The target was a putative 3-oxoacyl-[acyl-carrier-protein] reductase from Pseudomonadota.

Target sequence: MQLHEQSTIVNIASAQGLLPNAPGHTAYAASKGGVVILTRALAAELAPKIRVNSIAPGMVDTPMADGYRTNVGNYALKRLADPEEIARALLFLTSSESSYVTGAALAVDGGRSFH

Starting minibinder: QPPYIEIRLIFSGNPKEDLREHVGSFYGIYYVYLYHRYPDLSIEERREKAREAQREAERLAREGKYEEILELNRRIQAQ

Predicted structure:
């Protein structure tokens, strides 16, 4: 029985919703920016019973990343994310270790969105 | 009373970009679902199942099956 664990929602946005620096992707960036503000609105509405946060991942190293692996100059960490790294961020936001975090957008993007 | 946990994919209306970005998160989505729903799984069992979900999402993405990826996400979620 886990009587003290809070319910939580995590919305998946994108690093493009934090820093839209890819020409030709304006509507996508706008929609993912919308996820960030939607997260804040939901966090306010559902408090204190439910925490609501978002993650903003960069590109994850999967077969779908073919064609993008050599273009990591915009990433401070100079690599794509391992799928496990996304899992760790999601686990943090869905566990009691983040019990005081709500309404936040967590960049999980190797520094893609801050510069 | 067990906690409600939901991980939402919120789509932009651009299927190609959504598929590319969201597919990479399926390992984490299923890993976290299994962590909370089946706490008795060993860490290696949980990782292997999450890798399988990731591979299925990748297959659907390569085939352009946008709606089936949405269904996979819904079936994974704890509600």
């Amino acid at each position: 029985m886990q009587l003290h664990e809070q319910s939580t929602i995590v919305n998946i946005a994108s690093a493009q919703g934090l820093l839209p620096n890819a020409p030709g992707h304006t509507a996508y960036a706008a929609s993912k920016g919308g996820v960030v503000i939607l997260t804040r609105a939901l966090a306010a509405e559902l408090a204190p019973k439910i925490r609501v946060n978002s993650i903003a991942p960069g590109m994850v190293d999967t077969p779908m990343a073919d064609g993008y692996r050599t273009n990591v100059g915009n990433y401070a960490l100079k690599r794509l994310a391992d799928p496990e790294e996304i899992a760790r961020a999601l686990l943090f936001l869905t566990s009691s270790e983040s019990s005081y975090v709500t309404g936040a957008a967590l960049a999980v993007d190797g520094g893609r969105s801050f510069h | 009373q067990p906690p409600y946990i939901e991980i939402r994919l919120i789509f932009s209306g651009n299927p190609k970009e959504d598929l590319r970005e969201h597919v990479g998160s399926f390992y984490g989505i299923y890993y976290v679902y299994l962590y909370h729903r089946y706490p008795d799984l060993s860490i290696e069992e949980r990782r292997e199942k999450a890798r399988e979900a990731q591979r299925e999402a990748e297959r659907l993405a390569r085939e352009g099956k946008y709606e089936e990826i949405l269904e996979l996400n819904r079936r994974i979620q704890a509600q």

All structures and effects described here were computed predictions, not measurements.

The first design changed binder isoleucine 10 to methionine and serine 12 to tyrosine. The isoleucine, on the binder's strand, had touched target Asn11, Lys32 and Val35, and the loop serine Tyr28. The modelled interface held steady. Methionine kept the same partners while tyrosine moved to target Ser31 and Val35, apparently an even trade. The starting sequence remained the working design.

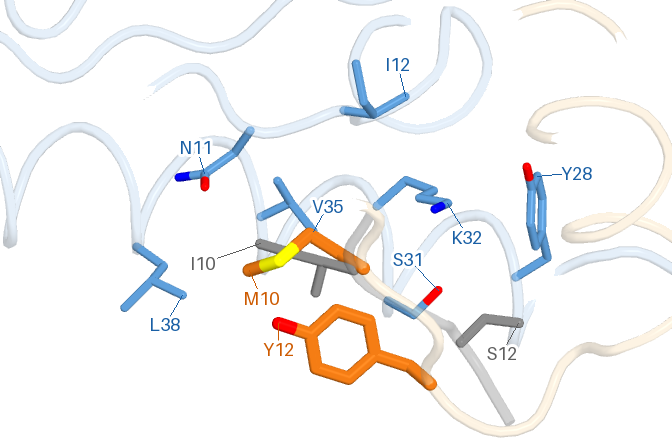
Isoleucine 10 to methionine and serine 12 to tyrosine, with old side chains gray, new ones orange and target residues, including Tyr28 and Val35, blue. Only one of the repeated predictions is pictured each time, with dashes for its possible hydrogen bonds; the text follows the consensus of the predictions, so the two can differ.

Next came histidine 22 to tyrosine, serine 25 to asparagine and glycine 28 to proline in the first helix, with tyrosine 38 to histidine in a loop. Only histidine 22 had made a firm contact, hydrogen-bonding to target Lys32. The set was expected to make little difference. New packing on target Ile12, Ile86 and Ala87 may have offset losing that bond.

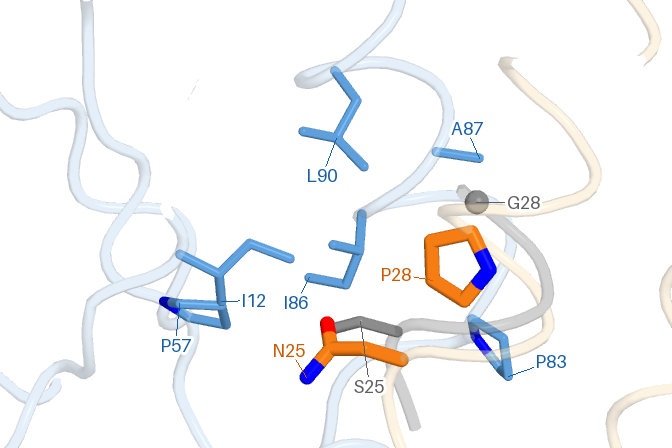
Glycine 28 to proline and serine 25 to asparagine, near target Ile12, Ile86 and Ala87.

Isoleucine 5 to serine altered a strand residue lying against target Thr8 and Thr94, and glutamine 54 to lysine a second-helix residue grazing Thr62. The modelled interface was essentially unchanged. Serine hydrogen-bonded to both threonines, suggesting that this site accepted polar groups.

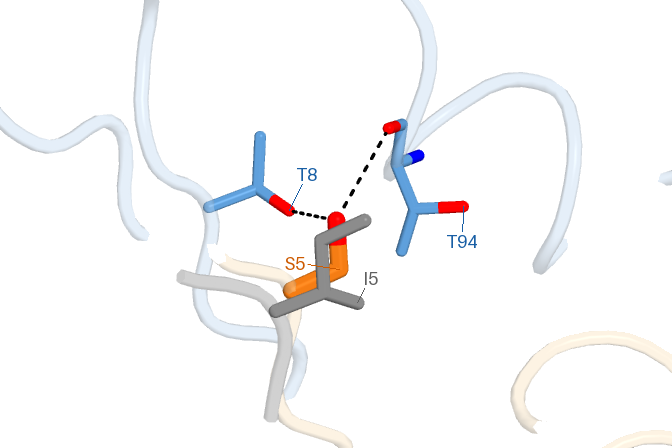
Isoleucine 5 to serine, beside target Thr8 and Thr94.

Another design combined arginine 8 to glutamate, glutamate 21 to aspartate, tyrosine 27 to histidine and glutamine 54 to arginine. On the target, the first three had met Ile9 through Ile12, Ser14 and Tyr28, and Pro83, Glu84 and Ala87, respectively. The modelled interface deteriorated sharply. The hydrogen bonds survived, so lost packing on target Ile9 and Ala87, or the altered charges, may have been responsible.

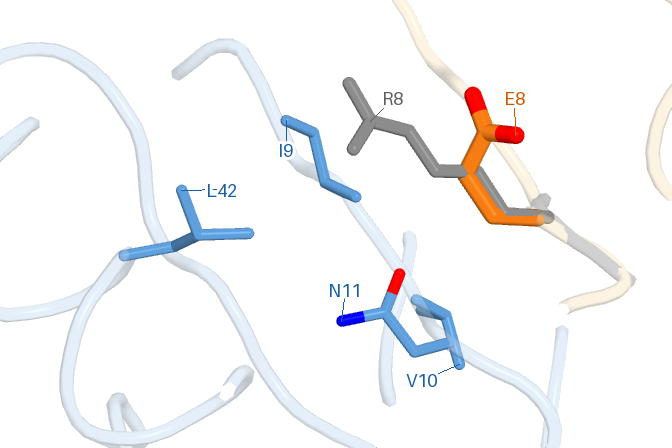
Arginine 8 to glutamate, near target Ile9 and Asn11.

Tyrosine 35 to methionine and arginine 47 to leucine replaced helix residues that had rested on target Leu91 and formed a salt bridge with Glu84. The pair was expected to hurt badly. Methionine still reached the leucine, but target Glu84 lost both the bridge and its hydrogen bond to binder Tyr27, the likelier cause.

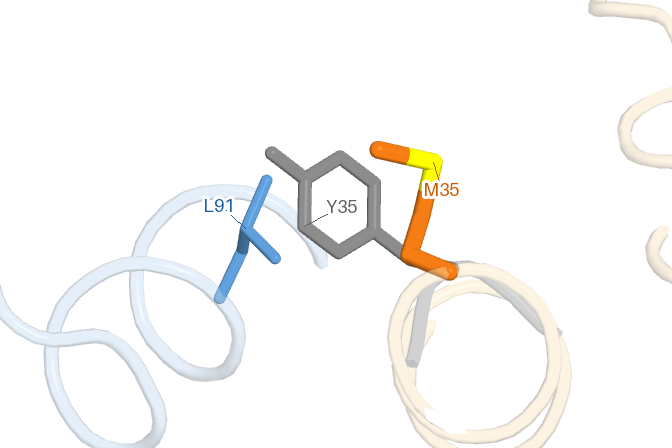
Tyrosine 35 to methionine, beside target Leu91.

Tyrosine 4 to arginine was paired with glycine 24 to proline. The tyrosine had lain on target Ile9, its backbone bonded to Ser7 and Thr8, while the glycine only skimmed Val60, Thr62 and Pro83. The modelled interface improved, and this became the working design. Arginine kept the backbone bonds, proline settled against target Val60 and Met64, and binder Tyr31 gained a hydrogen bond to target Glu84. The added nonpolar packing plausibly contributed, though neither replacement was tested alone.

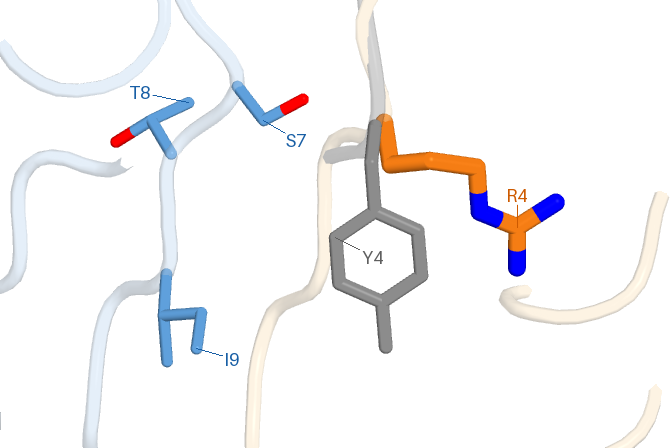
Tyrosine 4 to arginine, along target Ser7, Thr8 and Ile9.

The following design changed arginine 4 to isoleucine, glutamate 21 to aspartate, valine 23 to alanine and tyrosine 27 to threonine. Their target partners had included Thr8, Ser14, Met64 (faintly) and Glu84, respectively. A large deterioration of the modelled interface followed. The short threonine reached only target Pro83, and binder Tyr31 also let go of target Glu84, which probably mattered more than small gains elsewhere.

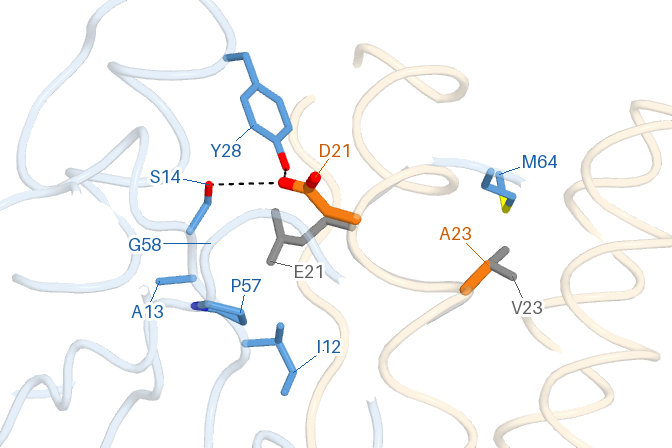
Glutamate 21 to aspartate and valine 23 to alanine, near target Ser14, Tyr28 and Met64.

Tyrosine 31 to phenylalanine came with alanine 50 to methionine. The tyrosine had bonded to target Glu84 and leaned on Ala87 and Leu91; the alanine had no lasting contact. These replacements were expected to hurt greatly. Phenylalanine kept the nonpolar contacts but lacked the hydroxyl for the glutamate, a likely cause, although methionine, still off the interface, might have disturbed the binder's fold.

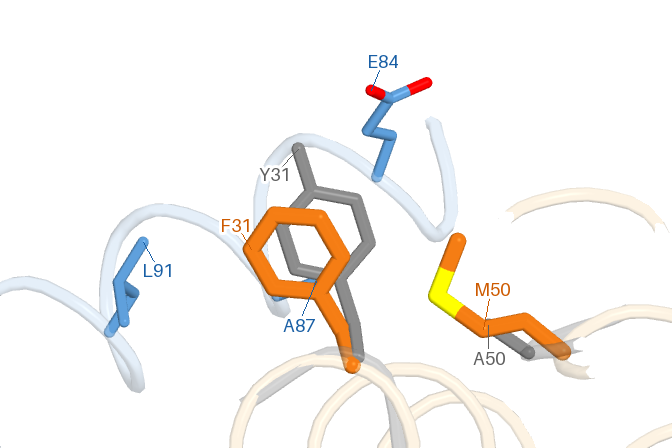
Tyrosine 31 to phenylalanine and alanine 50 to methionine, with target Glu84, Ala87 and Leu91.

Glutamate 6 to leucine, serine 12 to threonine, glycine 28 to alanine and alanine 61 to phenylalanine were made together. The glutamate had paired its backbone with target Thr8 and Val10, while the others made little or no contact. The combination was expected to help and was carried into the working design. On the target, leucine added packing against Ile9, threonine against Ser31 and Lys32, alanine against Ile86 and Ala87, and phenylalanine against Met64. Broader coverage probably explained the gain, with no single replacement isolated.

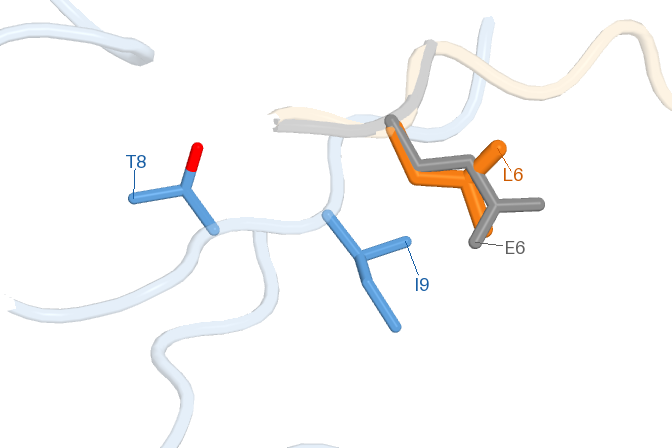
Glutamate 6 to leucine, beside target Thr8 and Ile9.

Arginine 8 to valine and leucine 9 to tyrosine altered residues lying along target Ile9 through Ile12, while tyrosine 27 to tryptophan and tyrosine 31 to phenylalanine altered two partners of Glu84. The modelled interface deteriorated severely. Binder Tyr9 found a hydrogen bond to target Tyr28, but neither new helix ring bonded to the glutamate, suggesting that aromatic bulk could not substitute for those bonds.

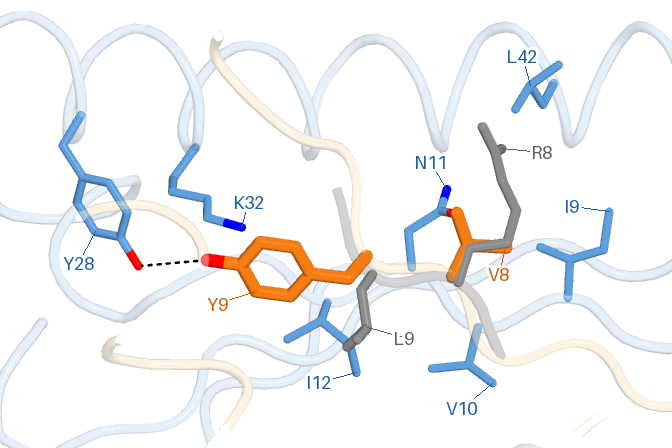
Arginine 8 to valine and leucine 9 to tyrosine, near target Asn11, Ile12 and Tyr28.

The next replacements were isoleucine 7 to valine, threonine 12 to isoleucine, tyrosine 31 to arginine and valine 32 to threonine. Their target contacts had included Ile12, Lys32, Glu84 and the patch around Leu90, respectively. Together they were expected to hurt. Arginine formed a salt bridge with target Glu84, but binder Thr32 lost target Ala87 and Leu90, perhaps because a polar group suited that greasy patch poorly.

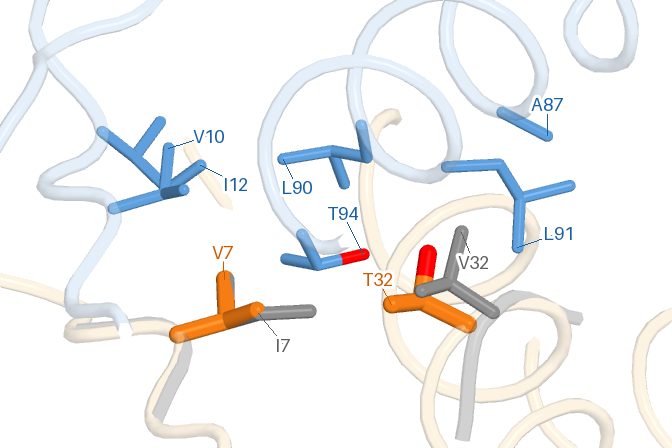
Valine 32 to threonine and isoleucine 7 to valine, near target Ile12, Leu90 and Leu91.

Isoleucine 7 to glutamine, glutamate 17 to lysine, tyrosine 27 to phenylalanine and arginine 47 to asparagine followed. The isoleucine had touched target Ile12 and Leu90, the glutamate Tyr28, and the other two Glu84. The modelled interface deteriorated steeply. The binder shifted and its strand pairing slipped, with binder Arg4 now bonding to target Val10. A polar residue at a hydrophobic site and a weaker hold on target Glu84 could both have contributed.

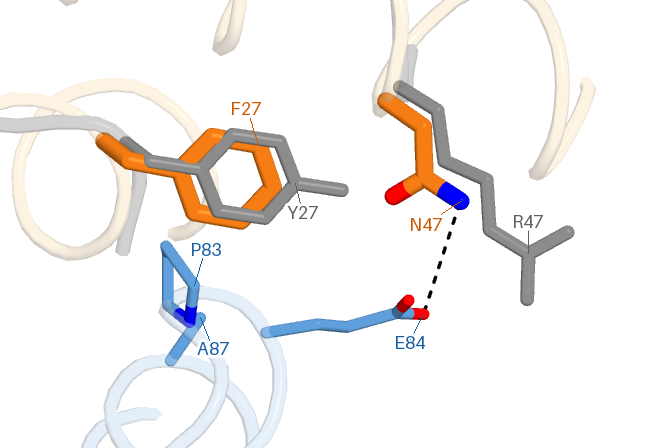
Tyrosine 27 to phenylalanine and arginine 47 to asparagine, near target Pro83 and Glu84.

Arginine 4 to leucine and isoleucine 5 to arginine changed residues that had bonded to target Ser7 and Thr8 and rested on Thr94. They were expected neither to help nor to hurt. The backbone bonds persisted and the new arginine bonded to the backbone of target Thr94, so side-chain identity seemed secondary here.

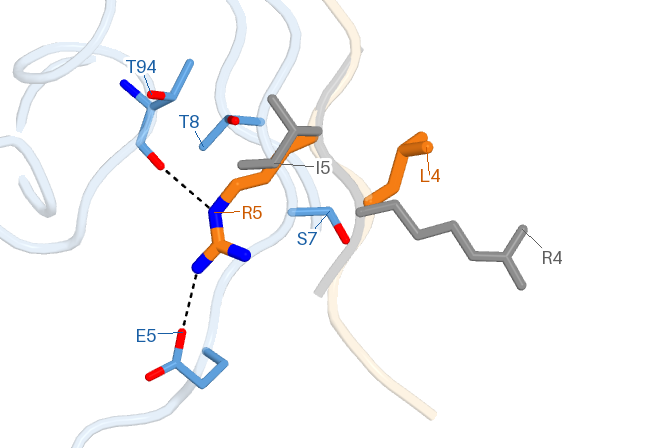
Arginine 4 to leucine and isoleucine 5 to arginine, near target Ser7, Thr8 and Thr94.

A further design joined isoleucine 5 to threonine with aspartate 18 to tryptophan, alanine 28 to glycine and tyrosine 31 to asparagine. Their target partners had included Thr94, Lys32, Ile86 and Glu84, respectively. The modelled interface deteriorated. Tryptophan reached target Ile12, but the salt bridge to Lys32, the packing on Ile86 and a hydrogen bond to Glu84 disappeared, and any of these losses could have counted.

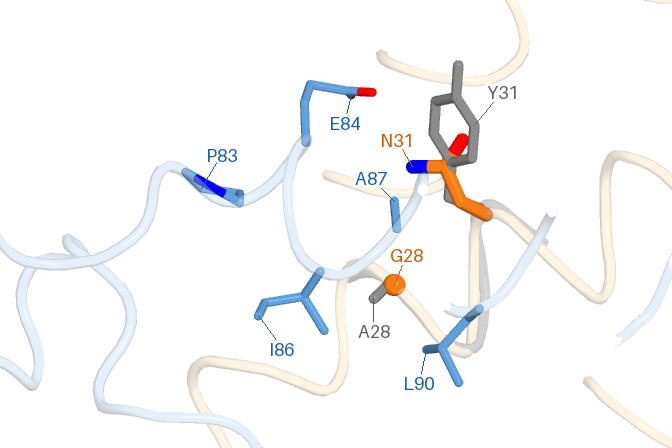
Tyrosine 31 to asparagine and alanine 28 to glycine, near target Glu84, Ile86 and Ala87.

Arginine 4 to lysine and alanine 28 to proline involved residues bonded to target Ser7 and Thr8 and nestled against Ile86 and Ala87. Little changed in the modelled interface, presumably because both newcomers reproduced those contacts.

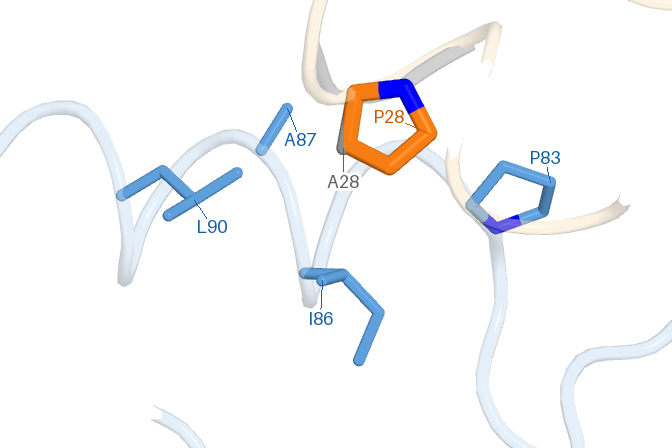
Alanine 28 to proline, beside target Ile86 and Ala87.

Arginine 8 to asparagine and isoleucine 10 to leucine, both at contacts with target Asn11, accompanied tyrosine 31 to phenylalanine and arginine 47 to lysine, both at contacts with Glu84. This design was expected to hurt. The strand kept most of its partners, but phenylalanine could not bond to the glutamate and lysine scarcely reached it, suggesting that positive charge alone was insufficient.

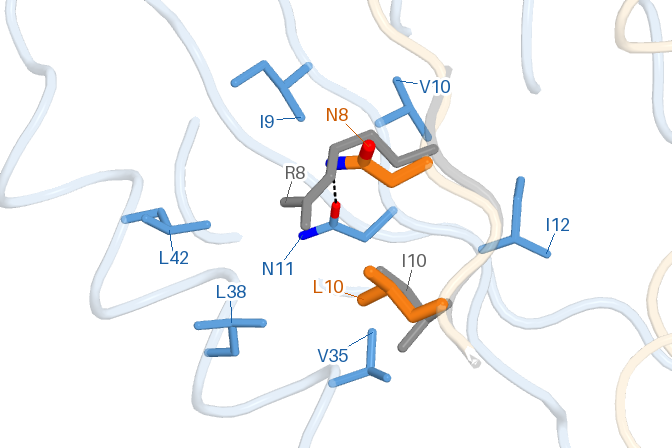
Arginine 8 to asparagine and isoleucine 10 to leucine, near target Asn11 and Val35.

Aspartate 18 to tryptophan was combined with glutamate 58 to arginine. The aspartate had formed a salt bridge with target Lys32, and the glutamate a hydrogen bond with Thr62. Here the modelled interface deteriorated. Tryptophan lay against target Tyr28 and Lys32, and arginine against Pro63 and Met64, but packing apparently did not repay the two lost polar links.

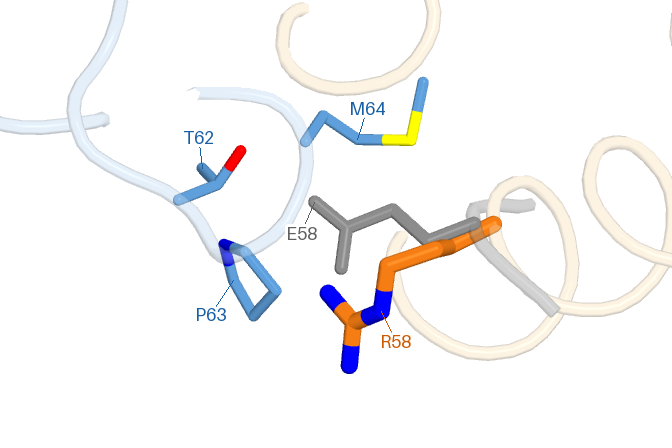
Glutamate 58 to arginine, near target Thr62, Pro63 and Met64.

The best design overall, as predicted, carried tyrosine 4 to arginine, glutamate 6 to leucine, serine 12 to threonine, glycine 24 to proline, glycine 28 to alanine and alanine 61 to phenylalanine.

Final sequence: QPPRILIRLIFTGNPKEDLREHVPSFYAIYYVYLYHRYPDLSIEERREKAREAQREAERLFREGKYEEILELNRRIQAQ

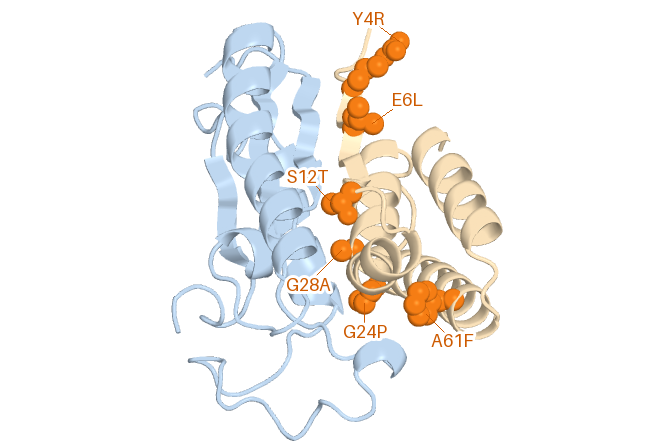
The final complex, with the target pale blue, the binder pale orange and side chains that differed from the start as orange spheres.

The predictions favored a binder whose strand, at positions 4 to 8, paired with the backbone of target Thr8, Val10 and Ile12, and whose Tyr27, Tyr31 and Arg47 surrounded target Glu84 with two hydroxyls and a salt bridge. Every design that replaced one of those three fared worse, though always alongside other replacements. Also favored were nonpolar side chains at binder positions 7 and 32 near target Leu90, and acidic ones at binder positions 18 and 58 for target Lys32 and Thr62.

Predicted gains came with groups of replacements that added packing: binder Leu6 on target Ile9, binder Thr12 on target Ser31 and Lys32, binder Pro24 and Phe61 on target Met64, and binder Ala28, where proline served about equally, on target Ile86 and Ala87. Binder positions 4 and 5 tolerated varied chemistry. The changes to avoid, by these predictions, were trading the polar anchors for bulk and placing polar groups against the target's hydrophobic patch.